# Reading a Binder Interface on a Winged Helix-Turn-Helix Protein

The target is a winged helix-turn-helix domain-containing protein from *Thioflexithrix psekupsensis*.

Target sequence: MANQYPELLELQETGDRREMKRALAVRMSLLGYSRPAVAEVCGCSVQFIDKWKAAYAKSGISGLKLAYKGSEGYLSDQQREHVLQWLNAFDTIAVRSLKEYLEKEWDVVYCSETSYVQLLEQAGFCYEKSQKLNPQRLWHKM

Starting binder sequence: SSEDEESDRGLSPEERAERRRNSPRLKRFLRQIRRARTTDPLAAARELIAFGLEYPLGRRDRRELVRALLEAAELYSARERAAQQ

This is the structural model for those sequences.
Amino acid sequence: MANQYPELLELQETGDRREMKRALAVRMSLLGYSRPAVAEVCGCSVQFIDKWKAAYAKSGISGLKLAYKGSEGYLSDQQREHVLQWLNAFDTIAVRSLKEYLEKEWDVVYCSETSYVQLLEQAGFCYEKSQKLNPQRLWHKM
Amino acid sequence: SSEDEESDRGLSPEERAERRRNSPRLKRFLRQIRRARTTDPLAAARELIAFGLEYPLGRRDRRELVRALLEAAELYSARERAAQQ
Repeated sequence: MANQYPELLELQETGDRREMKRALAVRMSLLGYSRPAVAEVCGCSVQFIDKWKAAYAKSGISGLKLAYKGSEGYLSDQQREHVLQWLNAFDTIAVRSLKEYLEKEWDVVYCSETSYVQLLEQAGFCYEKSQKLNPQRLWHKM
Repeated sequence: SSEDEESDRGLSPEERAERRRNSPRLKRFLRQIRRARTTDPLAAARELIAFGLEYPLGRRDRRELVRALLEAAELYSARERAAQQ
């Protein structure tokens, strides 16, 4: 038990706090703990467990790291549609709000600002670069 | 130790200092929660993971935290099996 899945154990011990949580949830699941037990112990949803198990199955330990950006990113097509629907409820939004939403609801953090911009543009938002015209640095739905 | 030095690579001086300050805090916390792990292992596990998410820890301390968390999870699972018999 103590030595099983050593790369997950390493990430649990040395990774960022969020990488620790992902690695713990995945490792506990692979060690045979029930999904309800993993969810309770890690303070997460069963959807969190399933997401990160799938990421680990697909990309191994690299899929659990915060800076990981695979083809099409961290969001499935269905998850992307939920994100776009959530964005569609706003007339204006700051990038920080989108970052917080993705982290809290989907446990997604992109290493590049470009990934957030692409989501905003896909949802129909535009950004005015002029500080005089956009002093609050908000994205505006057209 | 060399384990802690290896895991500290790339951290700011303030982050490293915070890990050192949190080590005795973890030790006190683990002593305080010990009874709770046998009485209410899920509540204990919630406190353990909350500690690990809030307080930066070195590698050895995180290993100890995770071990305590898995022990609580095992106690819960054993109680669940016993209750079903």

Every structure and every binding effect described here was computed, and none was measured in the laboratory.

## Helix 3 beside Val41, and the Arg62 corner

The first mutant carried a single mutation, A45H, in the starting design, which served as the first parent. One would have expected it to bind the target much more weakly than the parent, so the parent was kept. Ala45 sat on the binder's third helix, where its small methyl side chain rested against the target's Val41. With His45 in its place, the model could no longer settle on a reliable arrangement of the two proteins, so there were no new contacts to read. A plausible reason is polarity: the imidazole ring of histidine is a less natural neighbor for nonpolar valine than a methyl group is.

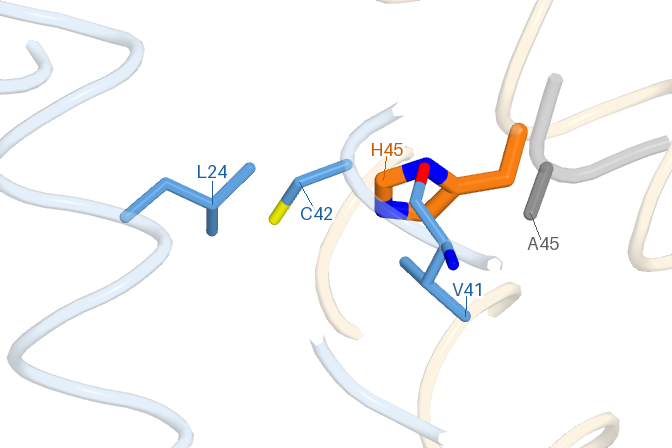
Close-up of A45H, with the old side chain in gray, the new one in orange and the target's Leu24, Val41 and Cys42 in blue. In every panel, a dashed line is a polar contact in that particular model; the text follows the consensus of the predictions, so the two can differ.

The next mutant combined G52D + R62A. By the model's reckoning it was a far weaker binder than the parent, which stayed in place. Arg62, on the binder's fourth helix, had done a great deal: its side chain hydrogen-bonded to the backbone of the target's Gln12 and Gly15 and lay against Gln12, Glu13 and Met20. Gly52, near the end of helix 3, had made only faint contact with the target's Arg17 and Met20. The mutant's binding mode was not predicted with any certainty. Alanine has neither the length nor the charge of arginine, which probably hurt, but the two mutations were made together and their effects cannot be separated.

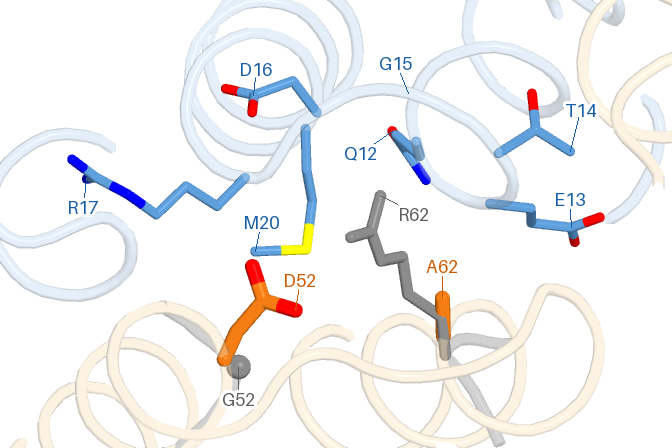
Close-up of R62A and G52D, laid onto the earlier design's pose, with the target's Gln12, Glu13, Thr14, Gly15, Asp16, Arg17 and Met20.

L42N + R62S followed, again in the starting design. Versus the parent, this mutant was probably much the weaker binder, and it was set aside. Leu42, toward the start of helix 3, had rested against the target's Glu40, while Arg62 held the backbone and side-chain contacts just described. Once more the model gave no dependable placement. Serine is polar but short and uncharged, so it likely could not stand in for arginine. Asparagine also gave up leucine's nonpolar surface, and the predicted loss may belong to either change or to both.

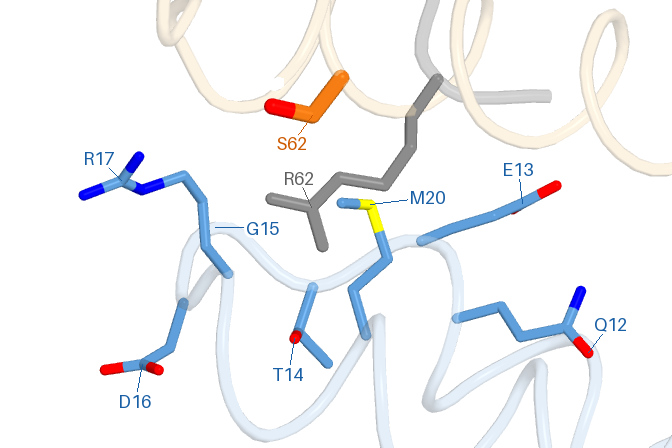
Close-up of R62S, with the target's Gln12, Glu13, Thr14, Gly15, Asp16, Arg17 and Met20.

The fourth mutant, R62H + V66H, put two histidines on helix 4. One would have expected it to bind much more weakly than the parent, which was retained. Val66 lay one helical turn beyond Arg62 and had only brushed the target's Gln12 and Leu24. The modelled complex was again too uncertain to interpret. Histidine is shorter than arginine and often uncharged near neutral pH, so it may be a poor substitute at position 62. Because Val66 changed too, the comparison does not isolate that effect.

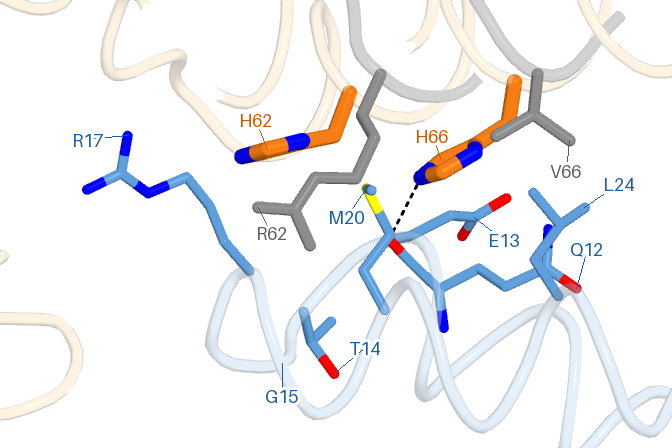
Close-up of R62H and V66H, with the target's Gln12, Glu13, Thr14, Gly15, Arg17, Met20 and Leu24.

## Along helix 3 and across to Tyr33

A45Q + L53F altered two positions on helix 3. By the model's reckoning, this mutant was a weaker binder than the parent, and it was not carried forward. This time the interface could be read. The side chain of Gln45 hydrogen-bonded to the backbone of the target's Val41, where Ala45 had made a nonpolar contact. Leu53 had lain against the target's Arg17 and Lys21; Phe53 reached Met20, Lys21 and Cys42, and its backbone hydrogen-bonded to Arg17. The binder's Ile49 also gained contact with Val41 and Gly43, and its Arg59 with Glu13. On paper this is a richer interface, so the contacts do not explain the predicted loss.

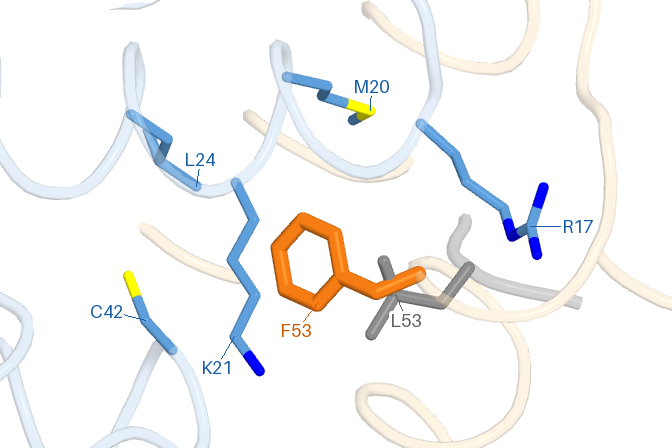
Close-up of L53F, with the target's Arg17, Met20, Lys21, Leu24 and Cys42.

R46L came next, on its own. Versus the parent, it was probably much the weaker binder, so the parent stood. Arg46, on helix 3 beside Ala45, had formed a salt bridge with the target's Glu40. Leu46 instead lay against Glu40 and Val41. Elsewhere, the binder's Leu65 picked up Met20 while Leu53 let go of Lys21. The likeliest cost in this parent was electrostatic: leucine cannot pair with the negative charge of Glu40.

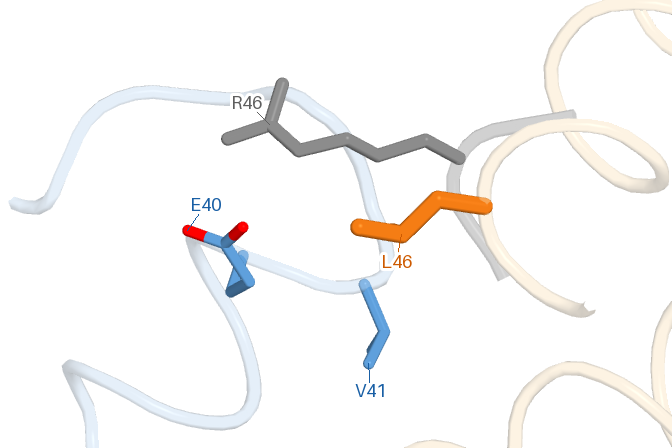
Close-up of R46L, with the target's Glu40 and Val41.

The mutant A45M + A73F enlarged two alanines at once. One would have expected it to bind the target much more weakly than the parent, which remained unchanged. Ala45 faced the target's Val41 from helix 3, and Ala73 rested on the target's Tyr33 from helix 4. No trustworthy pose emerged for the mutant. Both new side chains are nonpolar, so polarity is an unlikely culprit; the added bulk may have been hard to accommodate. Which of the two was responsible could not be told from this mutant.

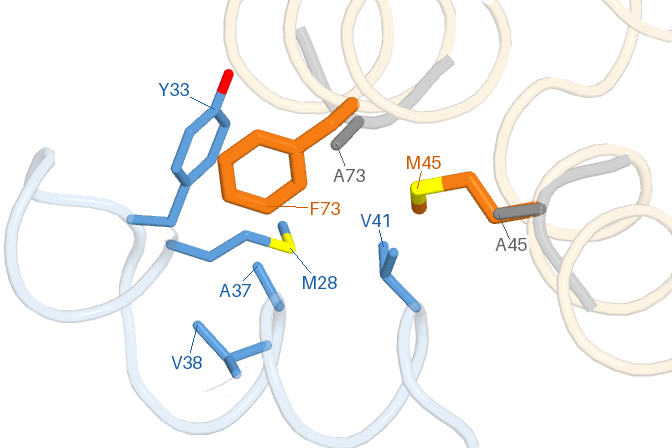
Close-up of A73F and A45M, laid onto the earlier design's pose, with the target's Met28, Tyr33, Ala37, Val38 and Val41.

L53A + R59Y was tried next. By the model's reckoning it was a far weaker binder than the parent, and it was dropped. Arg59, early in helix 4, had formed salt bridges with the target's Glu10 and Glu13 and touched Thr14. Leu53 had covered Arg17 and Lys21. The mutant's pose was too uncertain to show what replaced these contacts. Tyrosine lacks the positive charge that suited the two glutamates, and alanine offers less nonpolar surface than leucine. Either loss could have contributed.

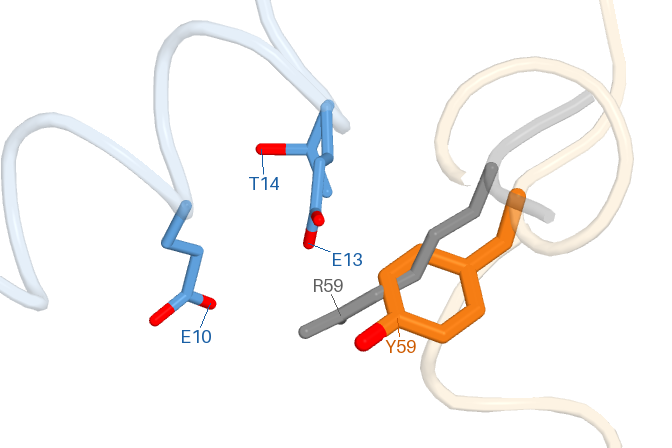
Close-up of R59Y, with the target's Glu10, Glu13 and Thr14.

R46L + A73G revisited position 46 with a second change on helix 4. Versus the parent, this mutant was probably the weaker binder, and the parent was kept. Leu46 again exchanged the salt bridge with the target's Glu40 for contact with Glu40 and Val41. Gly73 made only slight contact with Met28, Tyr33 and Val41, where Ala73 had rested on Tyr33. Among the binder's other residues, Leu42 lost Glu40, Ile49 traded Cys42 for Val41, and Leu70 lost Met28, while Arg59 gained Glu13 and Leu65 gained Met20. The predicted loss was smaller than for R46L alone in the same parent, which hints that glycine at 73 was tolerable there, perhaps even helpful.

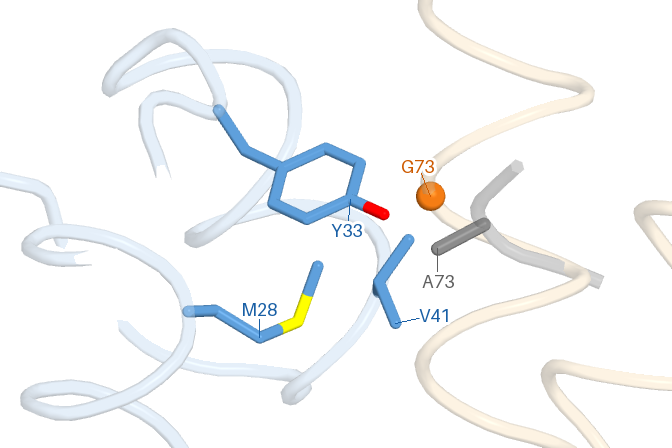
Close-up of A73G, with the target's Met28, Tyr33 and Val41.

## Position 49, facing Cys42

The mutation I49L exchanged one nonpolar side chain for another of the same size. One would have expected this mutant to bind more tightly than the parent, and it became the new parent. Residue 49 sat on helix 3 and touched the target's Cys42 both before and after. The differences lay around it. The binder's Leu42 gained Val41, and Arg46 gained contact with Val41 and a side-chain hydrogen bond to the backbone of Glu40. In exchange, Arg59 lost its salt bridge with Glu13, Leu69 lost Val41 and Leu70 lost Met28. Leucine's different branching may have let helix 3 settle better, though the contacts alone do not prove it.

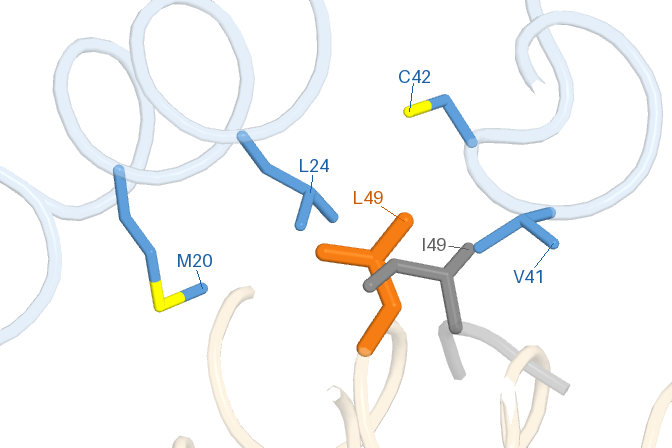
Close-up of I49L, with the target's Met20, Leu24, Val41 and Cys42.

L49K + R59K was then built on that new parent. By the model's reckoning it was a far weaker binder than the parent, which held its place. Lys49 still touched the target's Cys42, and Lys59 kept the salt bridge with Glu10 but lost contact with Thr14. The binder's Tyr76 also lost Val41. Since position 59 stayed positively charged, the charge newly placed at 49, beside largely nonpolar neighbors, is the likelier problem. The pairing of the mutations leaves that unproven.

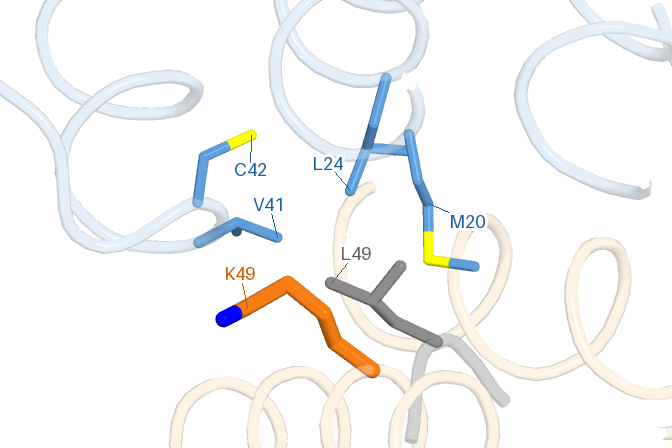
Close-up of L49K, with the target's Met20, Leu24, Val41 and Cys42.

L49F tested an aromatic ring at the same position, with nothing else changed. Versus the parent, it was probably the weaker binder, and it was not adopted. Phe49 touched more of the target than Leu49 had, reaching Met20, Lys21 and Leu24 as well as Cys42. Its neighbors rearranged, however. The binder's Leu42 exchanged Val41 for Ala37, Ala45 gained Val41, and Arg46 lost both Val41 and its hydrogen bond to the backbone of Glu40, though it now lay against the Glu40 side chain. The larger ring may have gained its own contacts at its neighbors' expense.

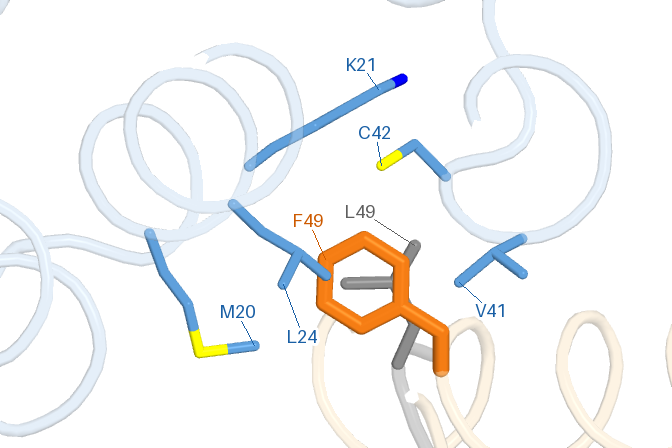
Close-up of L49F, with the target's Met20, Lys21, Leu24, Val41 and Cys42.

## The end of helix 4, near Tyr33

E74V changed a single residue near the end of helix 4. One would have expected it to bind the target much more weakly than the parent, so the parent was retained. Glu74 had hydrogen-bonded to the target's Tyr33; Val74 made only marginal contact with it. Valine's side chain cannot form hydrogen bonds, which probably accounts for part of the loss. Other changes were mixed. The binder's Arg59 regained its salt bridge with Glu13, Leu69 swapped Leu24 for Val41, and Leu70 regained Met28, while Leu42 and Arg46 both lost Val41.

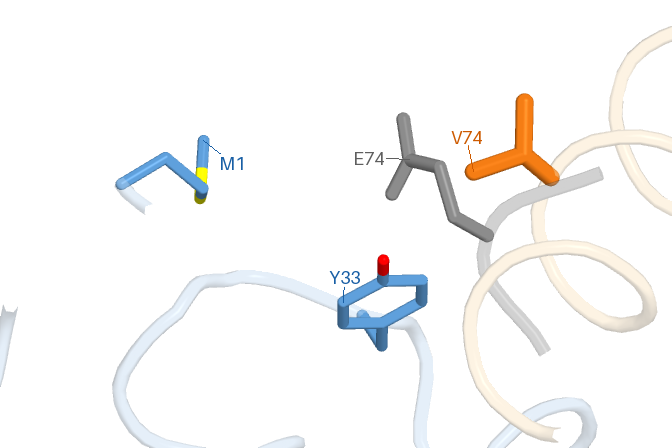
Close-up of E74V, with the target's Met1 and Tyr33.

A45M + A73G paired a larger side chain on helix 3 with a smaller one on helix 4. By the model's reckoning, this mutant was a stronger binder than the parent, and it became the new parent. Ala45 had made only slight contact with the target's Val41, whereas Met45 lay against both Met28 and Val41. Ala73 had rested on Val41; Gly73 instead formed a backbone hydrogen bond to Tyr33. The binder's Leu49 gained Met20 and Lys21, and Leu42 exchanged Glu40 for Ala37. Glu74 lost its hydrogen bond to Tyr33, and Tyr76 lost Ala37. Methionine's long, nonpolar side chain suits Met28 and Val41, but the credit must be shared with glycine.

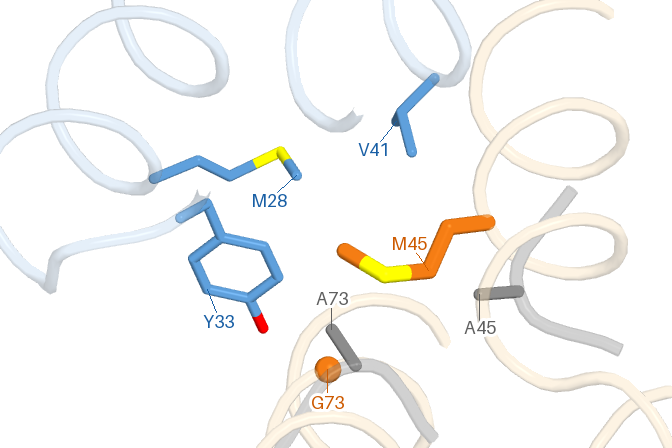
Close-up of A73G and A45M, with the target's Met28, Tyr33 and Val41.

## Back to helix 3, the loop and Val66

L49Q + L53D made two nonpolar positions on helix 3 polar. Versus the parent, this mutant was probably the weaker binder, and it was discarded. Leu49 had covered the target's Met20, Lys21, Leu24 and Cys42; the side chain of Gln49 hydrogen-bonded to the backbone of Glu40 and Val41 instead. Leu53 had touched Arg17 and Lys21, with a backbone hydrogen bond to Arg17, but Asp53 kept only slight contact with Arg17. The whole binder shifted, and its Leu42 lost Ala37 and Val41 while Met45 exchanged Met28 for Glu40. Lost nonpolar contact is a reasonable explanation, shared between the two mutations.

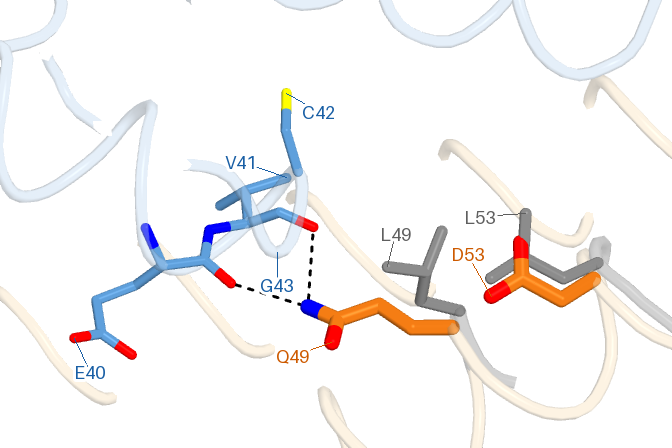
Close-up of L49Q and L53D, with the old binder laid onto the new pose and the target's Glu40, Val41, Cys42 and Gly43.

P56Y + V66K changed the loop between helices 3 and 4 along with helix 4 itself. One would have expected this mutant to bind much more weakly than the parent, which was kept. Pro56 had only grazed the target's Arg17, and Tyr56 found no lasting partner. Val66 had rested on Gln12 and Glu13; Lys66 touched Leu9 and formed a salt bridge with Glu13. The binder's Arg62 gained a side-chain hydrogen bond to the backbone of Glu13, while Ser77 lost one to Tyr33. A new salt bridge would normally seem favorable, so these contacts do not account for the size of the predicted loss.

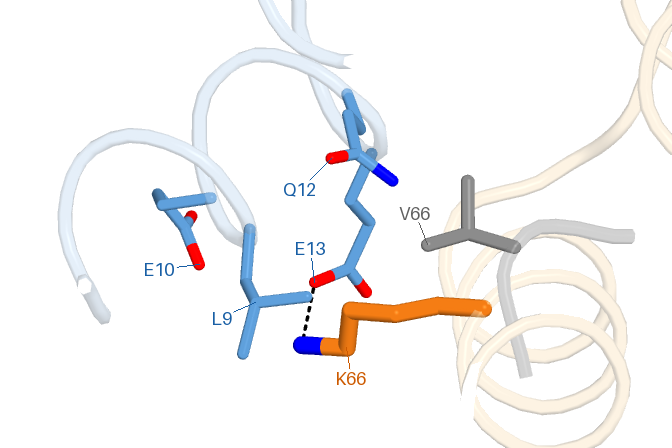
Close-up of V66K, with the target's Leu9, Glu10, Gln12 and Glu13.

R46L was then made again, now in the parent carrying Leu49, Met45 and Gly73. By the model's reckoning it was as good a binder as the parent, but no better, so Arg46 was kept. Arg46 had paired with the target's Glu40 and touched Val41; Leu46 lay against both. Here nonpolar contact may have made up for the missing salt bridge. The same mutation had looked far more costly in the starting design, a reminder that a mutation's effect depends on its surroundings.

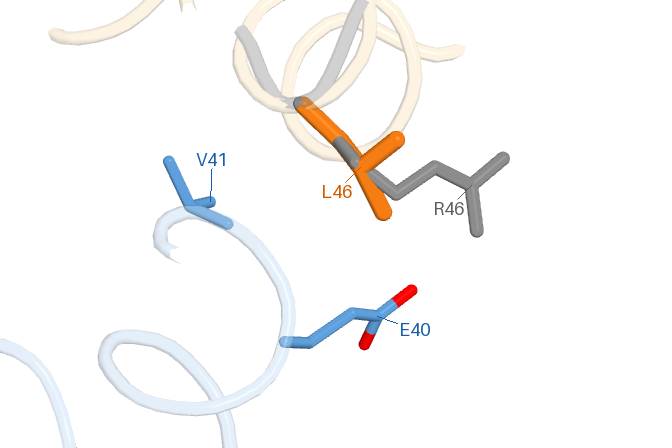
Close-up of R46L, with the target's Glu40 and Val41.

## The final interface

The best design overall was therefore the starting binder with A45M + I49L + A73G, predicted to bind far more tightly than the start.

Final binder sequence: SSEDEESDRGLSPEERAERRRNSPRLKRFLRQIRRARTTDPLAAMRELLAFGLEYPLGRRDRRELVRALLEAGELYSARERAAQQ

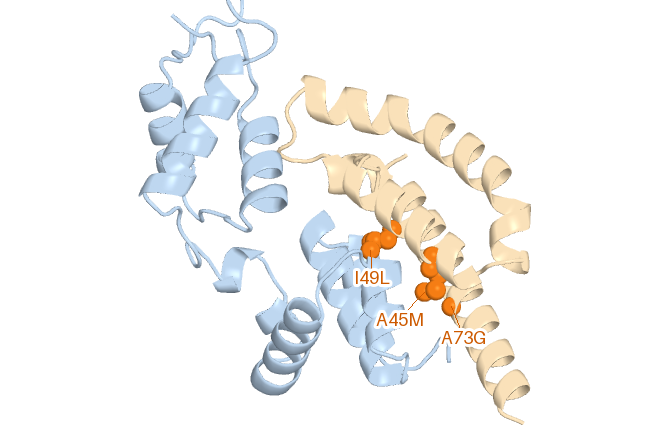
The whole final complex, with the target in pale blue, the binder in pale orange and the side chains that differ from the start as orange spheres.

## What this target wants from a binder

The predictions favor a nonpolar face on helix 3. Leucine at 49 was the best choice tried, set against Met20, Leu24 and Cys42 of the target. Isoleucine and phenylalanine each looked weaker on their own, and lysine and glutamine looked weaker alongside other changes. Methionine at 45 suited Met28 and Val41 when paired with Gly73, but not when paired with Phe73 in the starting design. Histidine there was unfavorable by itself. Leucines at 42 and 53 are also worth keeping, although their replacements were never tested alone.

On helix 4, the predictions favor a long, positively charged arginine at 62, reaching the backbone of Gln12 and Gly15. Alanine, serine and histidine all accompanied predicted losses, each with a second mutation present. Arg63 pairs with Glu13 and was never varied. Arg59 is less certain, since its early salt bridges are absent from the final interface. Glu74 deserves protection: valine alone was costly, and in the final model the glutamate hydrogen-bonds to the backbone of Ala2. Glycine at 73 brings the backbone close to Tyr33, though its separate contribution remains unresolved.

Arg46 matches Glu40, yet leucine became an equal alternative once the surroundings had changed. What to avoid, on this evidence, is charge at 49, excess bulk at 49 and perhaps at 73, and the loss of Arg62 or Glu74. Extra contacts alone are not a reliable guide, because several mutants gained them and were still predicted to bind more weakly.